The target is a DUF4143 domain-containing protein from Pseudomonadota.

Target sequence: MAAAISNRAKVQHFSTESSLVECFVGKLQAGRTTFGSVQVTTEWNHRSGLVDVLARDGAQALVAFEAKLSDWRRGFLQAYRNTAYANRAYVLMPEKTAHRALCDQEEFEFRGIGLCAFNGKEVKILIEAAEQDPLLQWLRVRAHEHFNSLPDERRSRLSRSRSRPVQTA

Starting minibinder sequence: MYLPEDFSPEALELIKEYARAAAEGLEPAQVALSDGSLYDAFITDDDDVLLLPSKRKKPVDTPYSISVEL

Predicted structure:
């Protein structure tokens, strides 16, 4: 049996949603995306489930992402749920598969849901999310409370245990 | 704005039934209330329901539409 056909010809760039999310979060945390400098959390519980990635930018806008390797319609429904608390909501997909969802750009735009493509190096916005005030203010407040409880990124970087503290007189 | 706890247990269970069915078609259920307001209903991972006010001005005929009295 000739089962030794090259597996590399059939391997997706991202083999799991977790690997897509992990790489994407790394890019967001580095501040090198069109979203700028953001606080980032994953799997935040919004009562109806866990959002894959939630970001808060310097203007206090909440941006939510639902990661899918190819099944954009399920991610789209999940992203629509996220408009309950987020100012912008995206479906996040590998760049290679994201262009298939562009065939339904009208549906994305009707619901105000964006499409964010990622290739491991660059984040591209293929469909812009609508900027809006979240419909459920109590849930928006809980999202901000979550971010307010997280460690300060600047303090975390400055207070690493191996770093010499900055002495002030 | 209406929350799931604003509905009778019977109404809420019917909304969940429609939301479960709509989820198989990758859509929210549409809920039209007796006061004329429209909501989109989503089933959650915990088999609860999330209600969002709809952006639609008029109901759309779908297999996953329901009218509910308050």
């Amino acid at each position: 049996m000739a089962a030794a056909i090259s597996n590399r010809a059939k391997v997706q760039h991202f083999s799991t949603e977790s690997s897509l999310v992990e790489c994407f979060v790394g890019k967001l945390q580095a501040g090198r995306t069109t979203f700028g400098s953001v606080q980032v959390t994953t799997e935040w519980n919004h009562r109806s489930g866990l959002v894959d990635v939630l970001a808060r930018d310097g203007a206090q806008a909440l941006v939510a992402f639902e990661a899918k390797l190819s099944d954009w319609r399920r991610g789209f429904l999940q992203a629509y749920r996220n408009t309950a608390y987020a100012n912008r909501a995206y479906v996040l997909m590998p760049e290679k598969t994201a262009h298939r969802a562009l065939c339904d750009q009208e549906e994305f735009e009707f619901r105000g849901i964006g499409l964010c493509a990622f290739n491991g190096k660059e984040v591209k916005i293929l469909i812009e999310a609508a900027e809006q005030d979240p419909l459920l203010q109590w849930l928006r407040v809980r999202a901000h409370e979550h971010f307010n409880s997280l460690p300060d990124e600047r303090r975390s970087r400055l207070s690493r245990s191996r770093s010499r503290p900055v002495q002030t007189a | 704005m209406y929350l799931p706890e604003d509905f009778s247990p019977e109404a809420l269970e019917l909304i969940k039934e429609y939301a479960r069915a709509a989820a198989e078609g990758l859509e929210p259920a549409q809920v039209a209330l007796s006061d004329g307001s429209l909501y989109d209903a989503f089933i959650t991972d915990d088999d609860d329901v999330l209600l969002l006010p709809s952006k639609r001005k008029k109901p759309v005929d779908t297999p996953y539409s329901i009218s509910v009295e308050l």

All structures and all effects of sequence changes described here are computed predictions, not measurements.

The first mutant carries R56Y. Binder residue R56 lies in a loop and rests against F110 of the target, close to the like charge of target R111. Should this substitution be made, recognition of the target is predicted to deteriorate. The mutant cannot be placed reliably on the target, so the tyrosine's contacts are unknown. Removing a possible repulsion apparently does not make up for losing the arginine, and the starting design remains the running best.

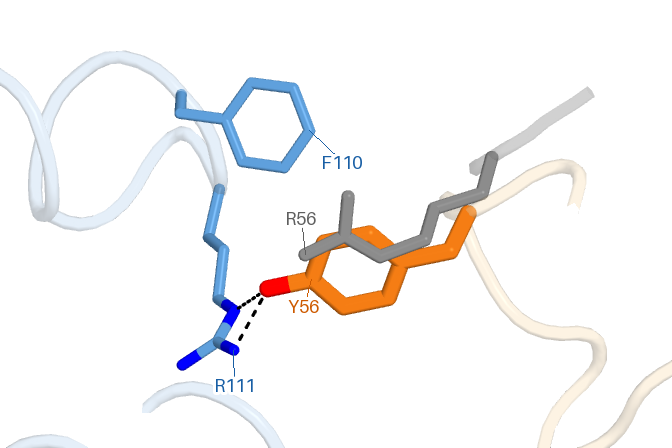
R56Y beside target F110 and R111, with the old side chain in gray, the new one in orange and the target's residues in blue. In every panel, a dashed line is a polar contact in that particular model; some don't hold up in repeat predictions, and the text doesn't count them.

I43V removes one carbon from a side chain on the binder's second strand that only grazes target R81. The predicted affinity far exceeds that of the running best, and I43V is carried forward. Valine also only grazes R81, but contacts shift around it. Binder D45 now meets target S48, binder L52 trades target L136 for Y80, and binder K55 reaches target F110, while binder P28 eases away from Y80. The benefit is probably indirect, with the smaller residue letting the sheet settle differently against the target.

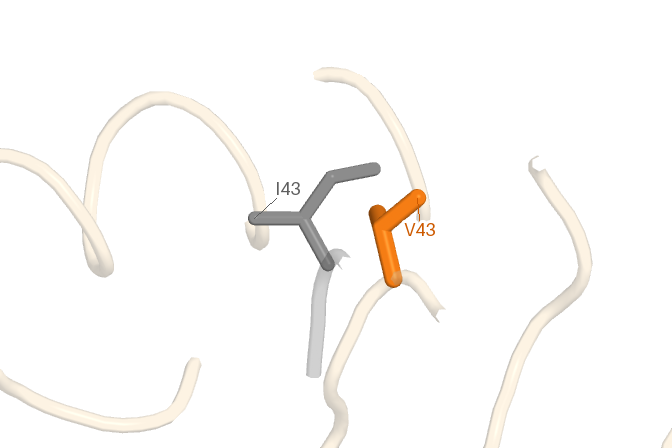
I43V, with no target residue near enough to be drawn.

R56Y is now made in the design containing V43, where the loop arginine still lies against target F110 and near R111. In the calculations, the substitution weakens binding greatly. Again no dependable bound arrangement emerges. The same direction of change in two backgrounds suggests that the cause lies with the substitution itself.

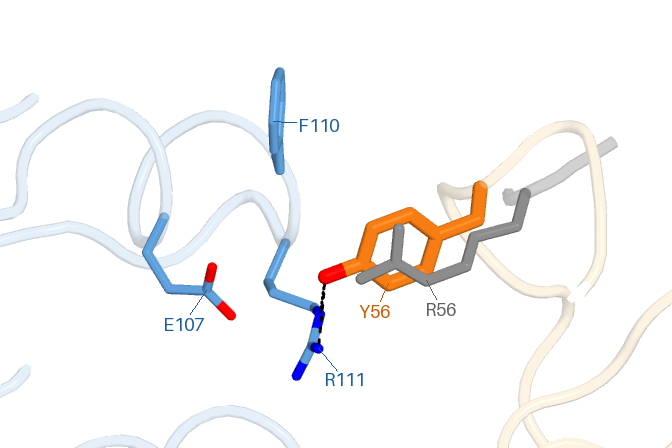
R56Y in the V43 background, with target E107, F110 and R111.

R56I puts a branched aliphatic residue in place of the same arginine, next to target F110 and R111. Should it be made, recognition is expected to deteriorate sharply. The complex is too uncertain for contacts to be read. Since neither an aromatic nor an aliphatic replacement serves, the loop may depend on arginine's long, flexible chain, which can lie on a ring while keeping its charged tip in water.

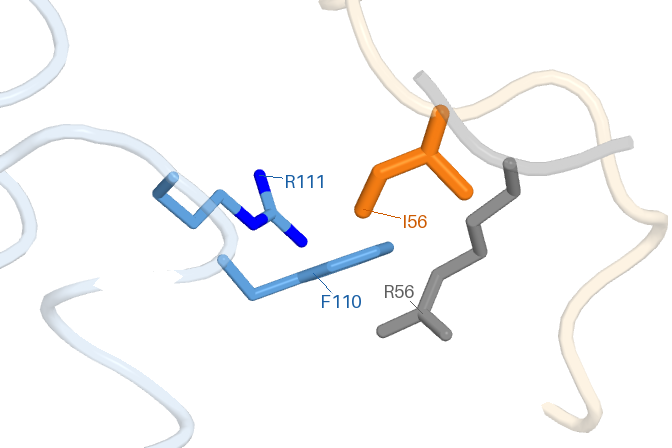
R56I with target F110 and R111.

D40S shortens and neutralizes a residue on the binder's second strand that both hydrogen-bonds to target Y80 and presses against it. The computed affinity trails that of the running best by a wide margin. No reliable binding geometry is found. Serine can form hydrogen bonds, but it may lack the reach or the charge that suits a carboxylate to this spot near target R111.

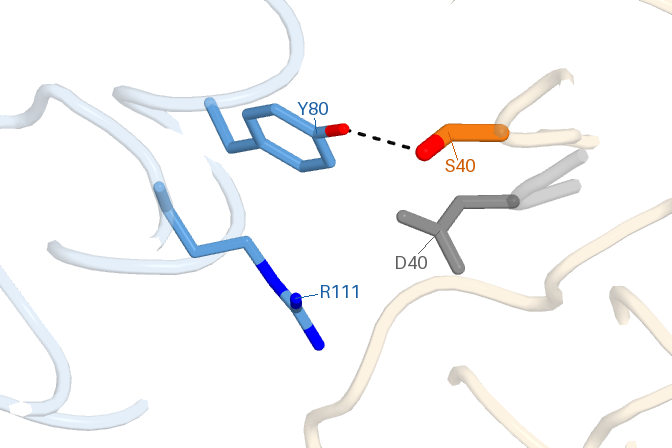
D40S with target Y80 and R111.

P28W replaces a binder loop proline that lightly brushes target L77, Y80 and R111. This substitution is predicted to weaken binding. The tryptophan nevertheless lies against all three and reaches target F76 as well. Elsewhere, binder D45 gains a backbone hydrogen bond to target S48 and a contact with G49, and binder L52 meets target L135. These added contacts do not explain the loss. One possibility is that proline's restraint on the loop is worth more than the extra buried surface.

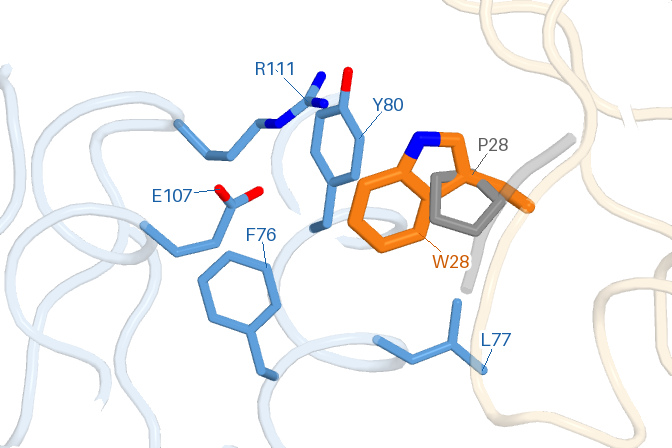
P28W with target F76, L77, Y80, E107 and R111.

P28D gives the same loop position a negative charge, where proline sits at the fringe of target L77, Y80 and R111. With this change, modelled recognition deteriorates severely. The aspartate does form a salt bridge with R111, but binder L26 shifts from target R73 to L77, binder F42 loses L77, and binder L50 loses target R81. The ion pair seems to come at the cost of neighboring packing. Both replacements gain local contacts and fare worse, which is consistent with a structural role for the proline.

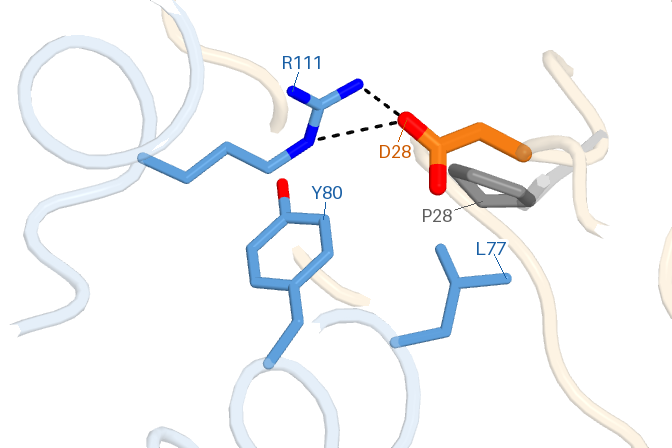
P28D with target L77, Y80 and R111.

E27R reverses the charge of the adjacent binder loop residue, which has only glancing contact with target L77. The predicted affinity falls below that of the running best. Arginine touches L77 just as lightly, so the contacts offer no explanation. Added positive charge may be unwelcome near a target surface that presents R73, R74, R81 and R111.

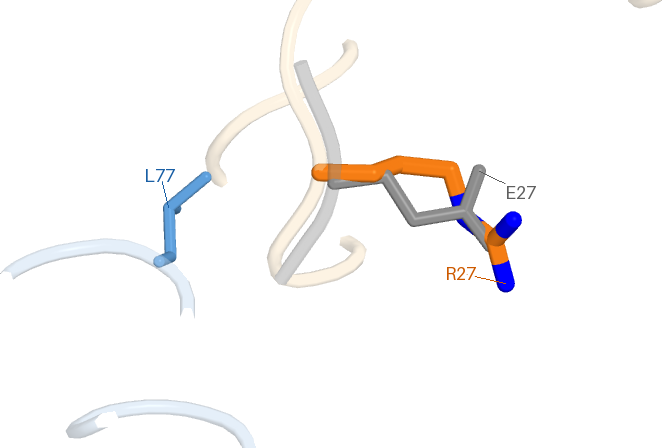
E27R with target L77.

F42I alters a residue on the binder's second strand whose ring lies against L77, Y80 and R81 of a target helix. The calculations predict stronger binding, and F42I+I43V becomes the running best. Isoleucine keeps all three partners. In addition, binder P28 returns to target Y80, and binder D45 gains a backbone-to-backbone hydrogen bond with target S48 and a contact with G49. A smaller, β-branched residue is well suited to a strand and plausibly lets the surrounding surfaces draw closer.

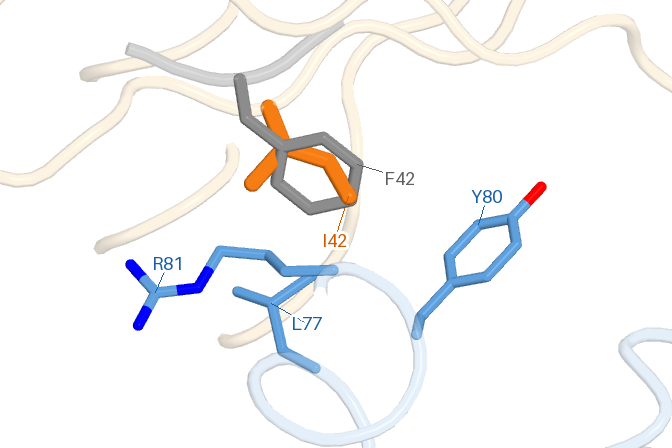
F42I with target L77, Y80 and R81.

D40Y introduces an aromatic ring on the second strand. In the running best, binder D40 keeps its hydrogen bond and packing with target Y80 and also forms a salt bridge with target R111. Should tyrosine take its place, recognition is predicted to deteriorate greatly. The mutant has no trustworthy placement on the target. Tyrosine cannot supply the ion pair, and its bulk may be hard to accommodate beside Y80.

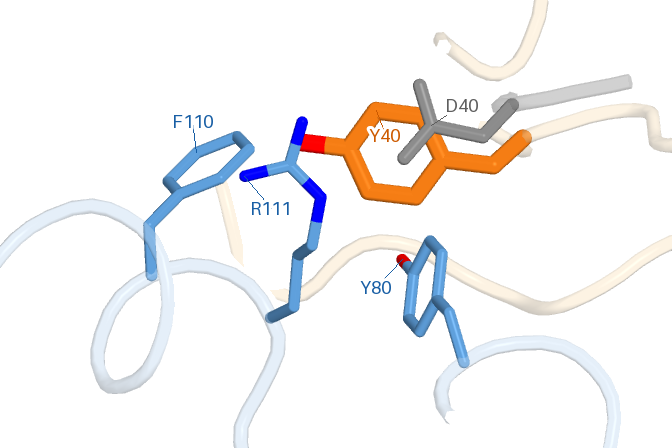
D40Y with target Y80, F110 and R111.

P53F changes a proline on the binder's third strand that rests on L135 in a target loop. The expected affinity trails that of the running best. Phenylalanine gives up L135 and merely skims target Y80, while binder K55 loses its contact with target F110. The compact proline ring appears to fit against L135 in a way that the larger side chain cannot reproduce.

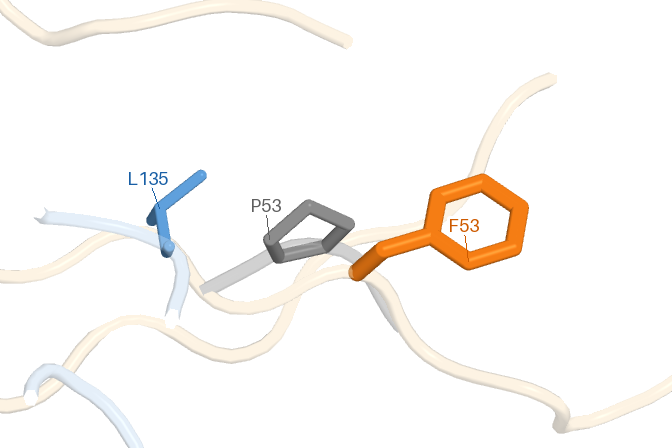
P53F with target L135.

A23D places a carboxylate in the binder's first helix, where alanine makes only marginal contact with target L77. Binding is computed to strengthen, and A23D joins F42I+I43V in the running best. The aspartate engages target R74 through a salt bridge and a hydrogen bond involving the backbone. The likely advantage is that a position contributing little now complements a charge on the target, with almost no packing to give up in exchange.

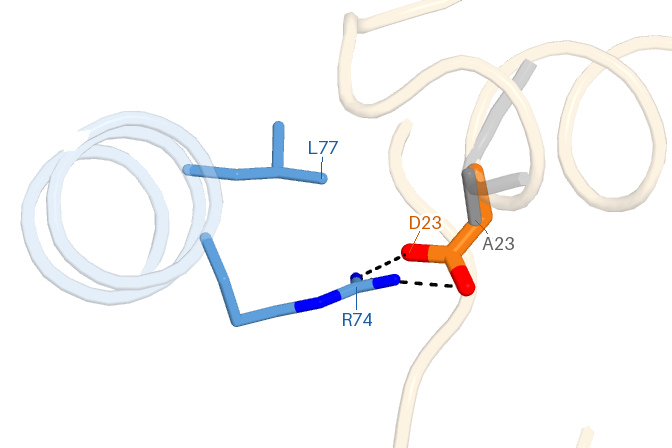
A23D with target R74 and L77.

L52T exchanges a leucine on the binder's third strand, lying against target Y80, for a smaller and more polar residue. Should this exchange be made, predicted recognition deteriorates steeply. Threonine still contacts Y80 and also meets target L135, so the list of partners does not account for the result. Leucine probably covers the aromatic ring more fully, and a partly buried hydroxyl may pay a price for shedding water.

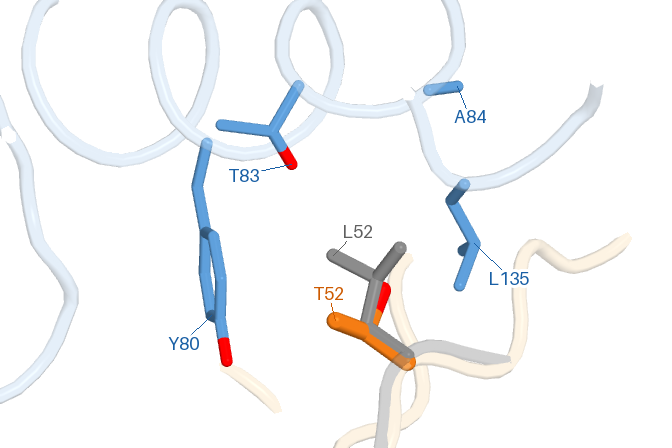
L52T with target Y80, T83, A84 and L135.

M1L changes the binder's N-terminal residue, which leans on target L135. The modelled affinity roughly equals that of the running best, and methionine is retained. Leucine scarcely reaches L135. That this contact can loosen with so little effect suggests that it is peripheral.

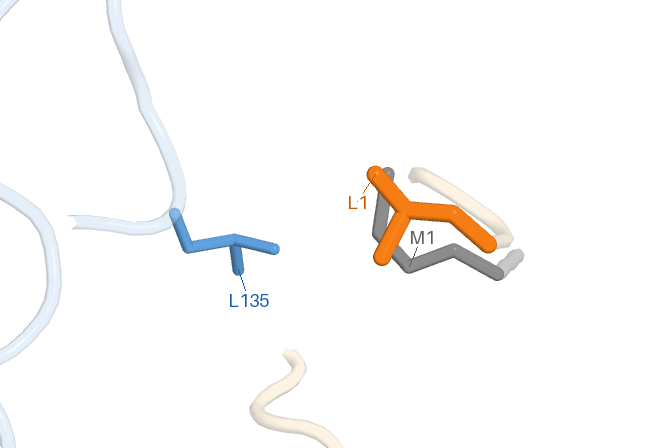
M1L with target L135.

D40K reverses the charge of the binder's second-strand aspartate, the partner of target Y80 and R111. The calculations predict much weaker binding. They yield no credible complex, but lysine would presumably face repulsion from R111 where aspartate is attracted. Small polar, aromatic and cationic replacements all bring large predicted losses here, which points to the carboxylate itself as the important feature.

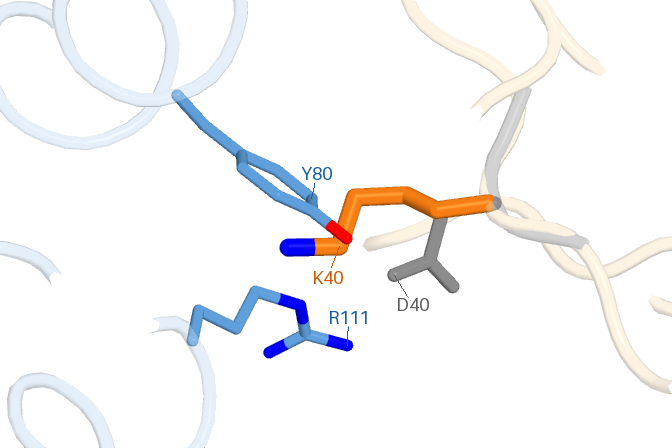
D40K laid onto the pose of the earlier design, with target Y80 and R111.

I42Y returns an aromatic ring to the second-strand position where the binder's isoleucine nestles against target L77, Y80 and R81. Should it be made, recognition is expected to deteriorate greatly. No well-defined bound structure results, so the cause can only be inferred. Isoleucine is favored over both phenylalanine and tyrosine, suggesting limited room against the helix, and tyrosine's hydroxyl may add the burden of burying a polar group.

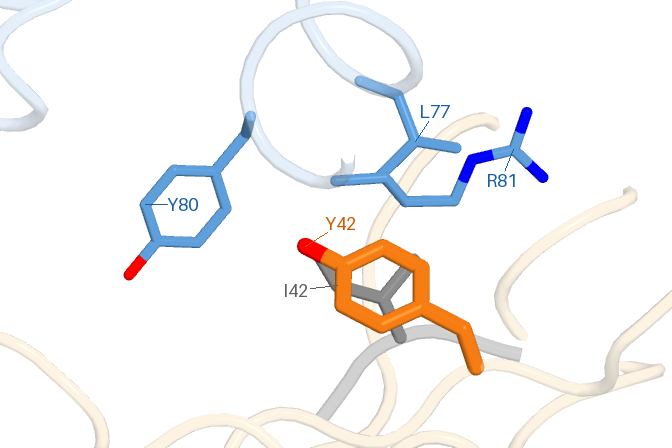
I42Y with target L77, Y80 and R81.

The best design overall is A23D+F42I+I43V. It is predicted to bind far better than the starting design, and its interface is modelled with confidence.

Final sequence: MYLPEDFSPEALELIKEYARAADEGLEPAQVALSDGSLYDAIVTDDDDVLLLPSKRKKPVDTPYSISVEL

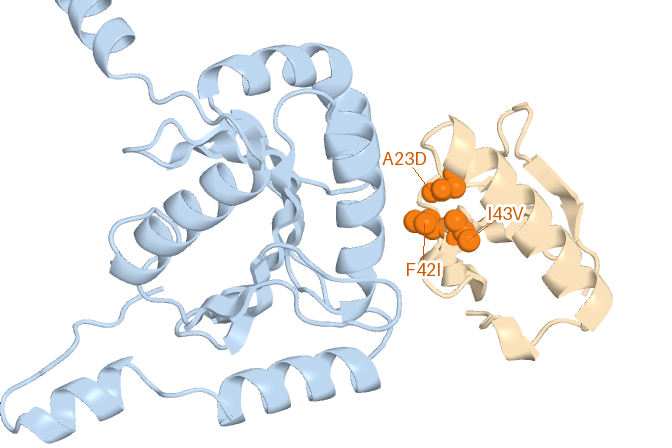
The whole final complex, with the target in pale blue, the binder in pale orange and the side chains that differ from the start as orange spheres.

The predictions favor a binder that covers the target's helical patch of L77, Y80, R81 and A84 with aliphatic side chains of moderate size. Binder I42, L50 and L52 provide this surface, with isoleucine preferred to an aromatic residue at 42 and leucine to threonine at 52. Valine is strongly preferred to isoleucine at binder position 43, although it hardly touches the target.

Around this patch, the favored design meets the target's arginines with carboxylates. Binder D40 pairs with target R111 and hydrogen-bonds to Y80, and it tolerates none of the replacements tried. Binder D23 pairs with target R74, while binder D45 pairs with target R81 and joins its backbone to that of target S48. At the margins, the predictions favor keeping the binder's prolines at 28 and 53, against target L77 and L135 respectively, and its arginine at 56, against target F110, despite the like charge nearby. Binder position 1 accepts methionine or leucine about equally.

The changes to avoid in the binder, by these predictions, are aromatic residues at 28, 40, 42, 53 and 56, positive charge at 27 or 40, isoleucine at 56, and a new salt bridge that disturbs the packing around it, as aspartate at 28 appears to do.